# Designing a minibinder for ubiquitin-conjugating enzyme E2 variant 1C

This site on ubiquitin-conjugating enzyme E2 variant 1C poses a mixed chemical problem. Hydrophobic side chains lie beside acidic ones along a helix and its nearby loops, so a binder faces both groups that gain from burial and groups that resist leaving water.

The target sequence is: MTLGSGSSVVVPRNFRLLEELERGEKGIGDGTVSYGMDDGDDIYMRSWTGTIIGPHNTVHEGRIYQLKLFCDKDYPEKPPTVRFHSRINMTCVNHDTGVVDSKKFGVLANWQRQYTMEDILTQLKKEMAASHNRKLVQPPEGTFF

The starting binder, 63 residues long, is: QRRRPAGARRLSDALIDRYAEILRRRRARYRSPGHRALVRHDARLLRPYMPEEEFQRIFGDLL

Predicted structure:
Amino acid sequence: MTLGSGSSVVVPRNFRLLEELERGEKGIGDGTVSYGMDDGDDIYMRSWTGTIIGPHNTVHEGRIYQLKLFCDKDYPEKPPTVRFHSRINMTCVNHDTGVVDSKKFGVLANWQRQYTMEDILTQLKKEMAASHNRKLVQPPEGTFF
Amino acid sequence: QRRRPAGARRLSDALIDRYAEILRRRRARYRSPGHRALVRHDARLLRPYMPEEEFQRIFGDLL
């Protein structure tokens, strides 16, 4: 048995989400990515809103992108679903729905339980600056899916 | 029986203390009945990871 002698203990889902909530409230890095829980009374901590400030030297520069992340009952064994609310043209984002396509975004495609909502948002910001995204024609600022 | 089984459900003392600190900080910061219910719910999730006497000592006042 692997679990009896040195295996990592799997903590309850809500404590993983409490740690992420505390980190988001404290503030992440330079503040260009952030997130918070949508319903403070939801004991299952499912619905979250994220924000990304578009990186410098890209067509996304200066834009504020709002995203929705949904941590279902099987989080963090499975990733959250992730959807842009603010319109964006990026290769990994469905043009009609704003959903981040898990097959086209490495964090979701190769999900591991130690990855976090911060990892998702930080890597999405990096993807905005990738050569295949940084100069894509964008929808008008302030439009939504 | 008070021993936690060997294996996947054992938490270290350090993790138990960290989670207790998180829950106490949140209860002190947020006073709503809904938030207190959340704190109680989350404290109860840790009950299987320790003997009942230890659980009551660490988390009993959060219930």

Every binding outcome here comes from a prediction about the interface, and the structures too are computed rather than measured. Each step makes one substitution in the parent sequence, meaning the best design so far, and is judged against it.

## 1. Y19→D

What happens when Y19→D puts aspartate in the binder's first helix?

The result is a large predicted loss. The tyrosine rests against target V11, F15 and E19 and hydrogen bonds to E19, whereas the aspartate variant cannot be placed reliably on the target. The substitution probably hurts both by removing a ring from a hydrophobic patch and by setting one acid beside another. Y19 stays.

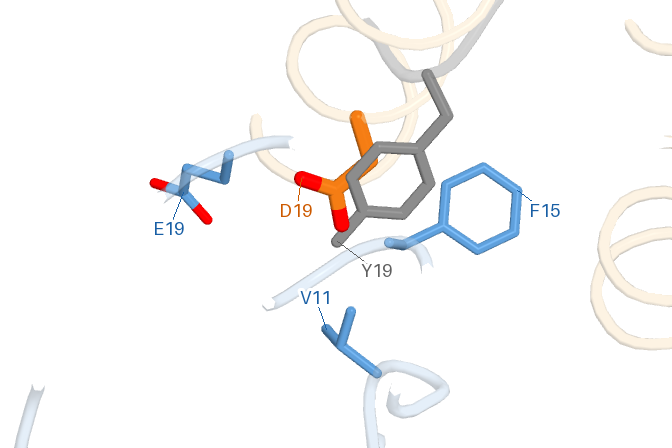
Y19→D is shown with the old side chain in gray, the new one in orange, and target V11, F15 and E19 in blue. Here and below, any dashes link polar atoms that lie close in one sampled model; the discussion ignores those that don't recur across predictions.

## 2. R9→L

How does R9→L, in the binder's opening loop, fare?

Its predicted effect is negative. The arginine only grazes target V9, yet with leucine no dependable binding arrangement emerges. So faint a contact does not explain the loss, and R9 is kept.

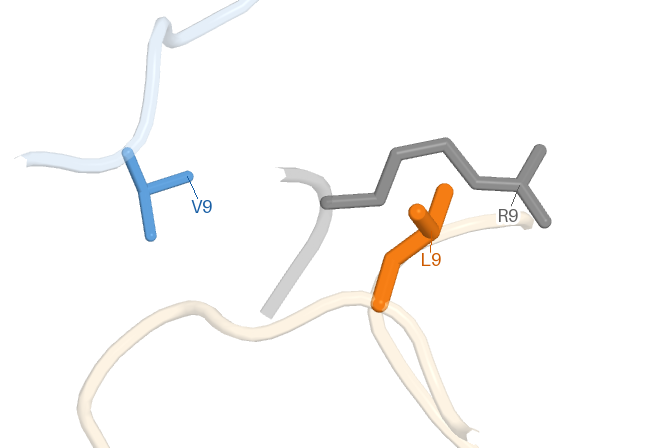
R9→L appears near target V9, with the variant overlaid on the parent's pose.

## 3. L46→K

What does L46→K do in the binder's second helix?

It brings a large predicted loss. The leucine lies against target P12 and F15, and the lysine variant has no well-defined placement. These nonpolar rings probably offer too little compensation for taking a charged amine out of water. The parent sequence keeps its leucine.

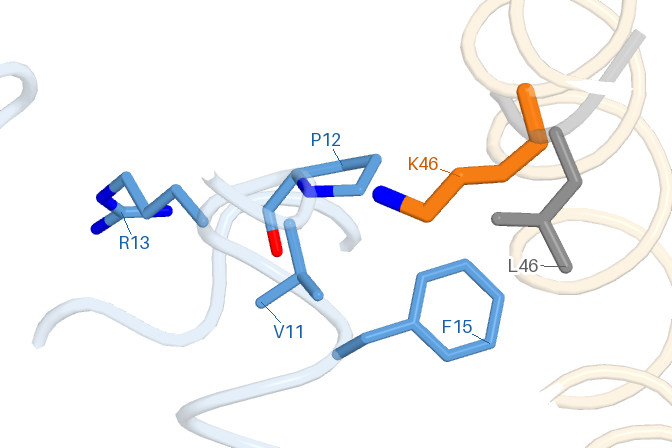
L46→K is drawn with target V11, P12, R13 and F15.

## 4. R25→E

What follows from reversing a charge in the first helix with R25→E?

A predicted loss follows. Binder R25 forms a salt bridge with target E22, while the position of the glutamate variant is uncertain. The likely cause is that attraction becomes repulsion along an acidic face of the target helix. The substitution is dropped.

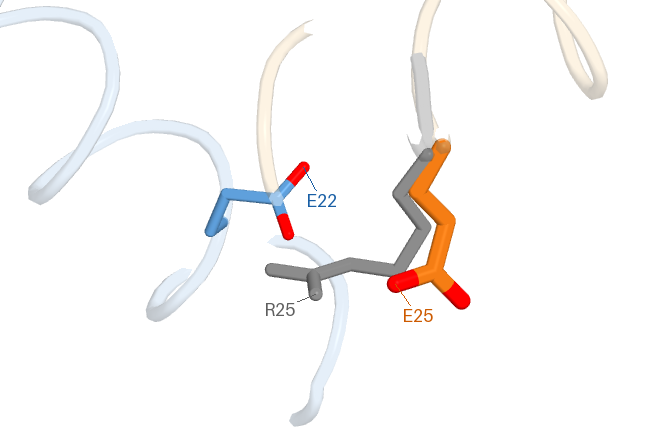
R25→E is shown by target E22, with the variant superimposed on the parent's pose.

## 5. D42→N

How does the design respond to D42→N, an acid-to-amide change in the binder's second helix?

It shows a large predicted gain. Aspartate and asparagine alike hydrogen bond to target N14 and sit against N14, F15 and L18. Elsewhere, binder Y19 loses its hydrogen bond and packing with target E19, and binder L45 loses touch with target F15.

New contacts therefore do not account for the gain. A plausible explanation is that a neutral amide keeps the hydrogen bond while costing less to bury beside hydrophobic residues on an acidic surface. D42→N enters the parent sequence.

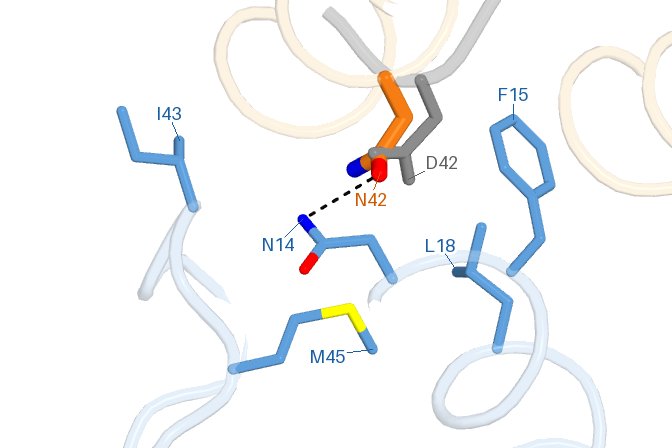
D42→N sits among target N14, F15, L18, I43 and M45.

## 6. Y19→W

What comes of enlarging the ring in the first helix with Y19→W?

The predicted effect is negative. Tryptophan keeps the tyrosine's contacts with target V11 and F15 and adds a hydrogen bond to target E19. Binder L45 regains target F15, but binder R29 loses its salt bridge with target E25. The bulkier ring may shift how the helix sits. Taken with the aspartate result, this suggests that the position needs a hydrophobic ring of about tyrosine's size, and Y19 remains.

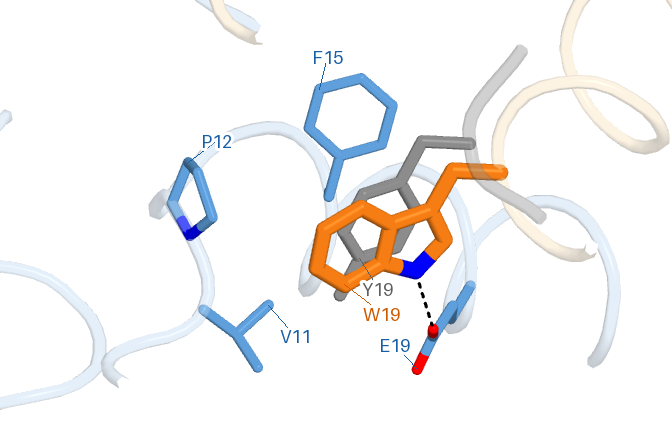
Y19→W is pictured beside target V11, P12, F15 and E19.

## 7. R4→L

Does R4→L, near the binder's N terminus, make a difference?

The prediction is essentially unchanged. Neither side chain makes a lasting contact with the target from this loop, which fits the indifference to its charge. The substitution is not carried forward.

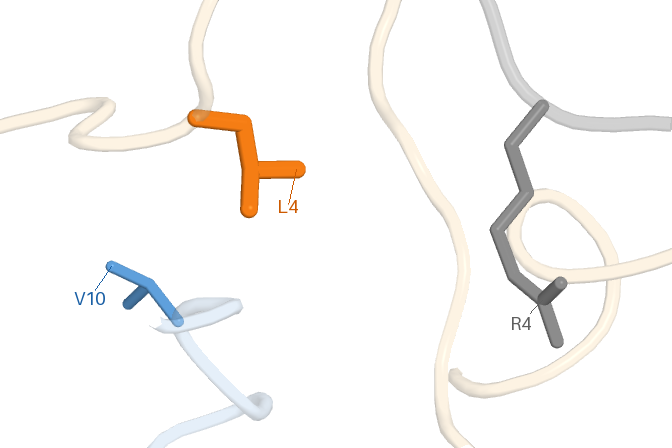
R4→L is shown with target V10, with the parent binder overlaid on the new pose.

## 8. N42→I

What is the effect of N42→I, which puts a hydrophobic residue in the second helix?

The predicted loss is large. Asparagine hydrogen bonds to target N14 while nestling against N14, F15 and L18, and with isoleucine the model finds no convincing complex. Isoleucine's side chain cannot form that bond, and its branching near the backbone may crowd the site. Neutrality alone thus seems insufficient here, and N42 stays.

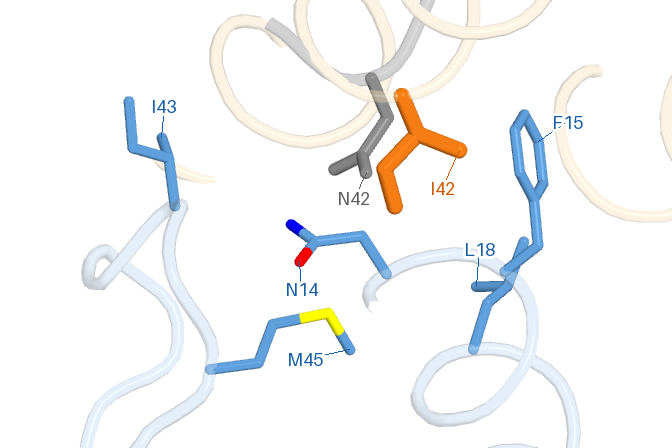
N42→I is drawn among target N14, F15, L18, I43 and M45.

## 9. L15→E

How does L15→E in the binder's first helix turn out?

It gives a predicted loss. Neither residue touches the target consistently, so the contacts leave the result unexplained. Disturbed packing within the binder and repulsion from the acidic site are both possible. L15 is retained.

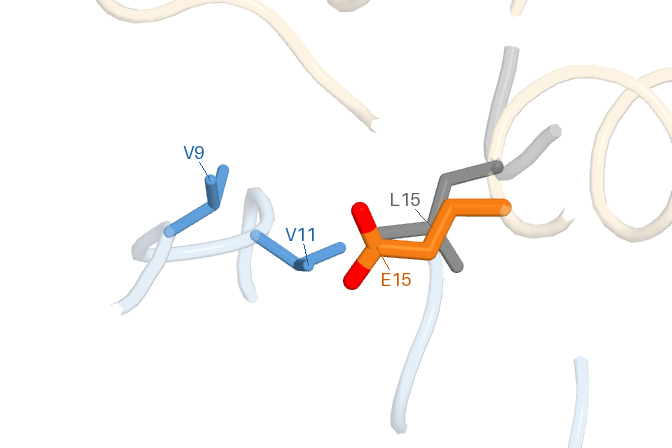
L15→E appears with target V9 and V11.

## 10. R9→E

What happens when R9→E reverses a charge in the opening loop?

The predicted effect is about neutral. In this parent sequence the arginine brushes target V10, while glutamate leans against target V9. The loop may simply prefer a polar residue of either charge, although the leucine of step 2 is tested in a different parent sequence. R9 stays.

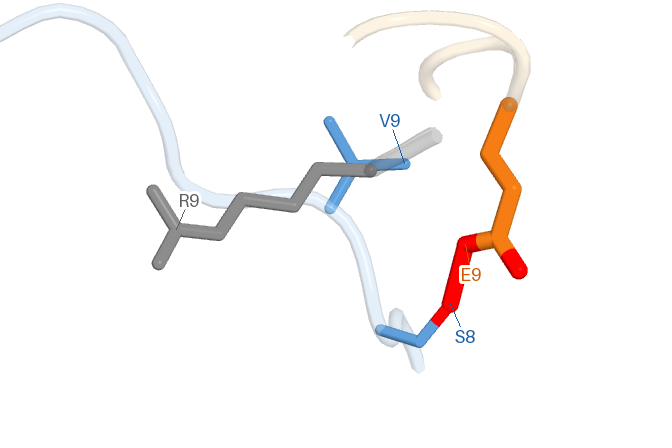
R9→E is shown near target S8 and V9, with the parent binder superimposed on the new pose.

## 11. H35→Q

What does H35→Q change in the second helix?

Predicted binding holds roughly level. Binder H35 hydrogen bonds to the backbone of target G40 and also has a backbone hydrogen bond with target D41. Glutamine keeps the bond to G40 but not the one to D41, and binder R26 loses its salt bridge with target E22. An amide apparently stands in adequately for the polar ring, but without a gain H35 is kept.

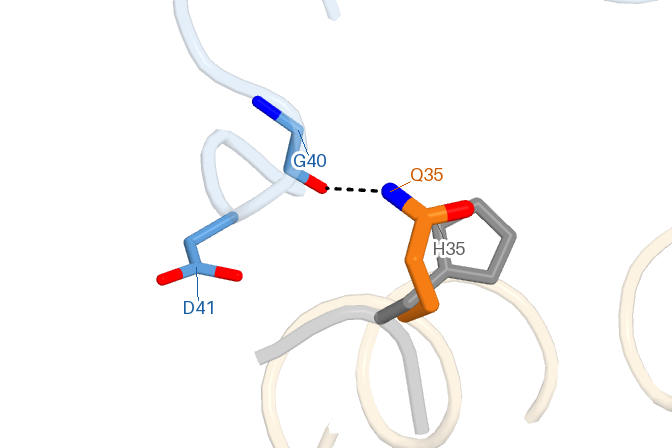
H35→Q is pictured next to target G40 and D41.

## 12. L38→D

Where does L38→D, in the second helix, lead?

It leads to a predicted loss. Leucine rests on target I43. Aspartate touches target D41 and I43 and hydrogen bonds to the I43 backbone, but its charge lies close to that of D41. Binder N42 also loses its packing against target N14. Repulsion and the cost of burying a carboxylate probably outweigh the new hydrogen bond, and the substitution is discarded.

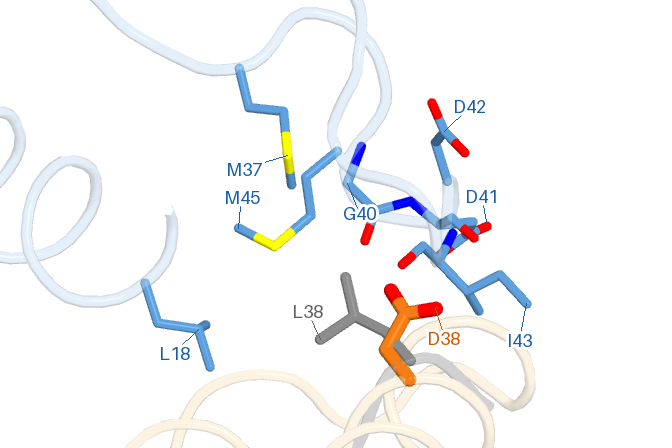
L38→D is shown with target L18, M37, G40, D41, D42, I43 and M45.

## 13. R26→Q

How does removing a charge from the first helix with R26→Q play out?

There is no appreciable predicted change. Arginine lies along target L21 and forms salt bridges with target E22 and E25, whereas glutamine only hydrogen bonds to E25. Meanwhile binder R29 and Y30 settle against target E25, and binder L45 meets target F15. These adjustments may offset the lost salt bridges. The parent sequence retains R26.

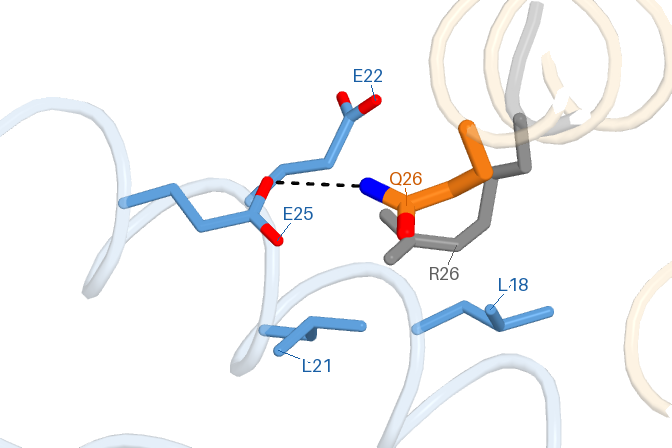
R26→Q appears alongside target L18, L21, E22 and E25.

## 14. L11→T

What results from L11→T, in the loop before the first helix?

The effect is predicted to be negative. Leucine contacts target V9, while the smaller, more polar threonine only skims target L3. Binder Y19 recovers its hydrogen bond and packing with target E19, and binder R26 presses against target E22. These additions apparently fail to replace the lost hydrophobic contact, and L11 stays.

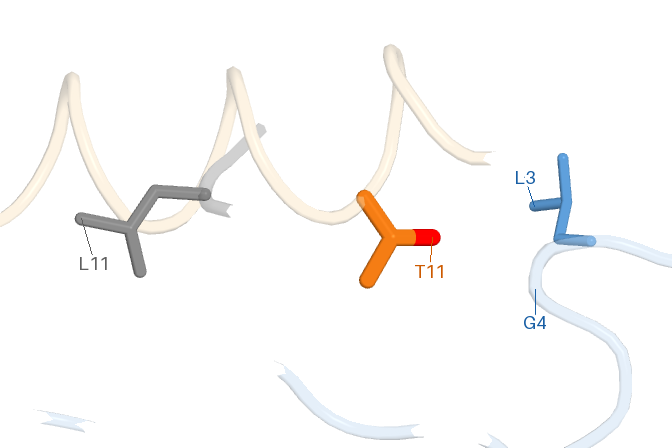
L11→T is drawn with target L3 and G4, with the parent binder overlaid on the new pose.

## 15. S32→Y

What does S32→Y do in the loop between the binder's helices?

It produces a predicted loss. Serine hydrogen bonds to target D41, while tyrosine finds no stable partner on the target. Binder L11 moves from target V9 to F15, binder L23 moves from target F15 to L18, and binder Y30 loses its hydrogen bond to target E25. Such scattered changes suggest that the large ring alters how the whole binder sits. S32 is kept.

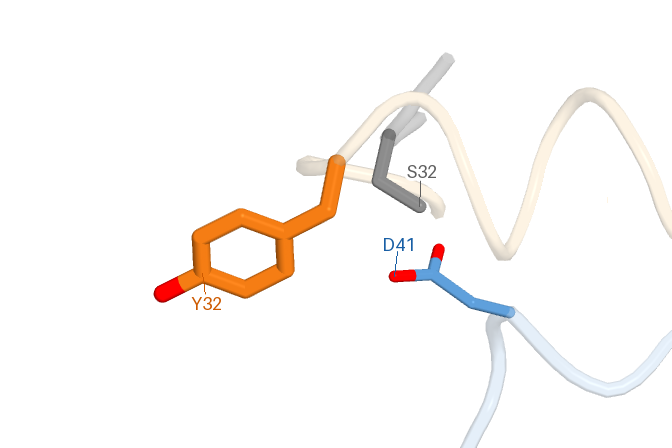
S32→Y is shown near target D41.

## 16. L38→F

How does L38→F, which puts an aromatic ring in the second helix, fare?

It yields a predicted gain. Where leucine reaches only target I43, phenylalanine contacts target L18, M37, D41, D42, I43 and M45. Binder H35 gains a hydrogen bond to target D41, while binder N42 loses its packing against target N14.

The ring appears to fill a partly hydrophobic hollow between the target's helix and its acidic loop, without the repulsion that aspartate brings at this position. L38→F is carried forward.

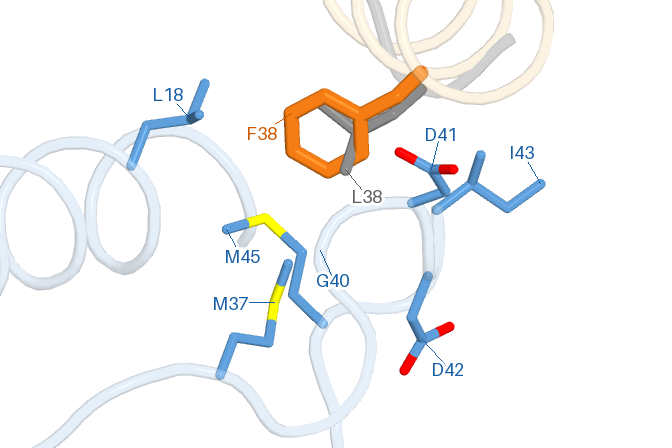
L38→F is shown with target L18, M37, G40, D41, D42, I43 and M45.

## The resulting design

The best design overall combines D42→N and L38→F. It shows a large predicted gain over the start, and its interface is modelled with confidence.

Its sequence is: QRRRPAGARRLSDALIDRYAEILRRRRARYRSPGHRAFVRHNARLLRPYMPEEEFQRIFGDLL

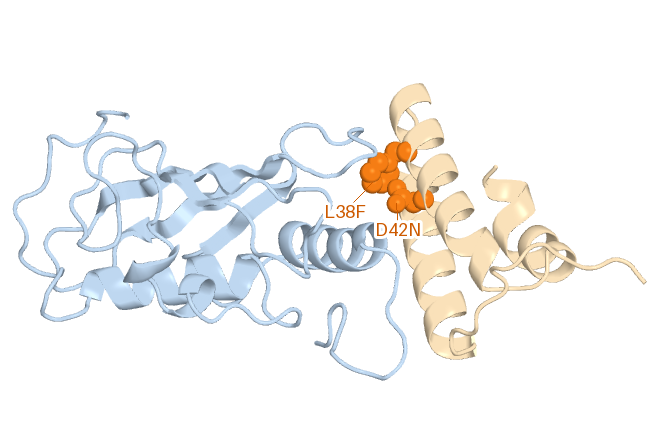
The final complex has the target in pale blue and the binder in pale orange, with the substituted side chains N42 and F38 as orange spheres.

## What does this target want from a binder?

The predictions favor a hydrophobic center around target V11, P12 and F15, covered by binder Y19, L23, L45 and L46. Tyrosine is preferred to tryptophan at binder position 19, and the charged residues tried at 19 and 46 bring large predicted losses. Beside this center, the predictions favor a small, neutral hydrogen-bonding side chain at binder position 42, facing target N14, and an aromatic ring at 38, reaching target L18, M37, I43 and M45.

At the edges, they favor arginine at binder position 25 opposite target E22, and a small hydrogen-bond donor at 32 near target D41. Leucine is preferred at binder positions 11 and 15, although the contacts give no reason for the latter. There is more freedom at 26 and 35, which accept glutamine, and at 4, which accepts leucine. Position 9 accepts glutamate but fares worse with leucine.

The main things to avoid, by these predictions, are charge in the hydrophobic center, acids facing the target's acids, a bulky ring at binder position 32, and a branched nonpolar residue in place of the amide at 42.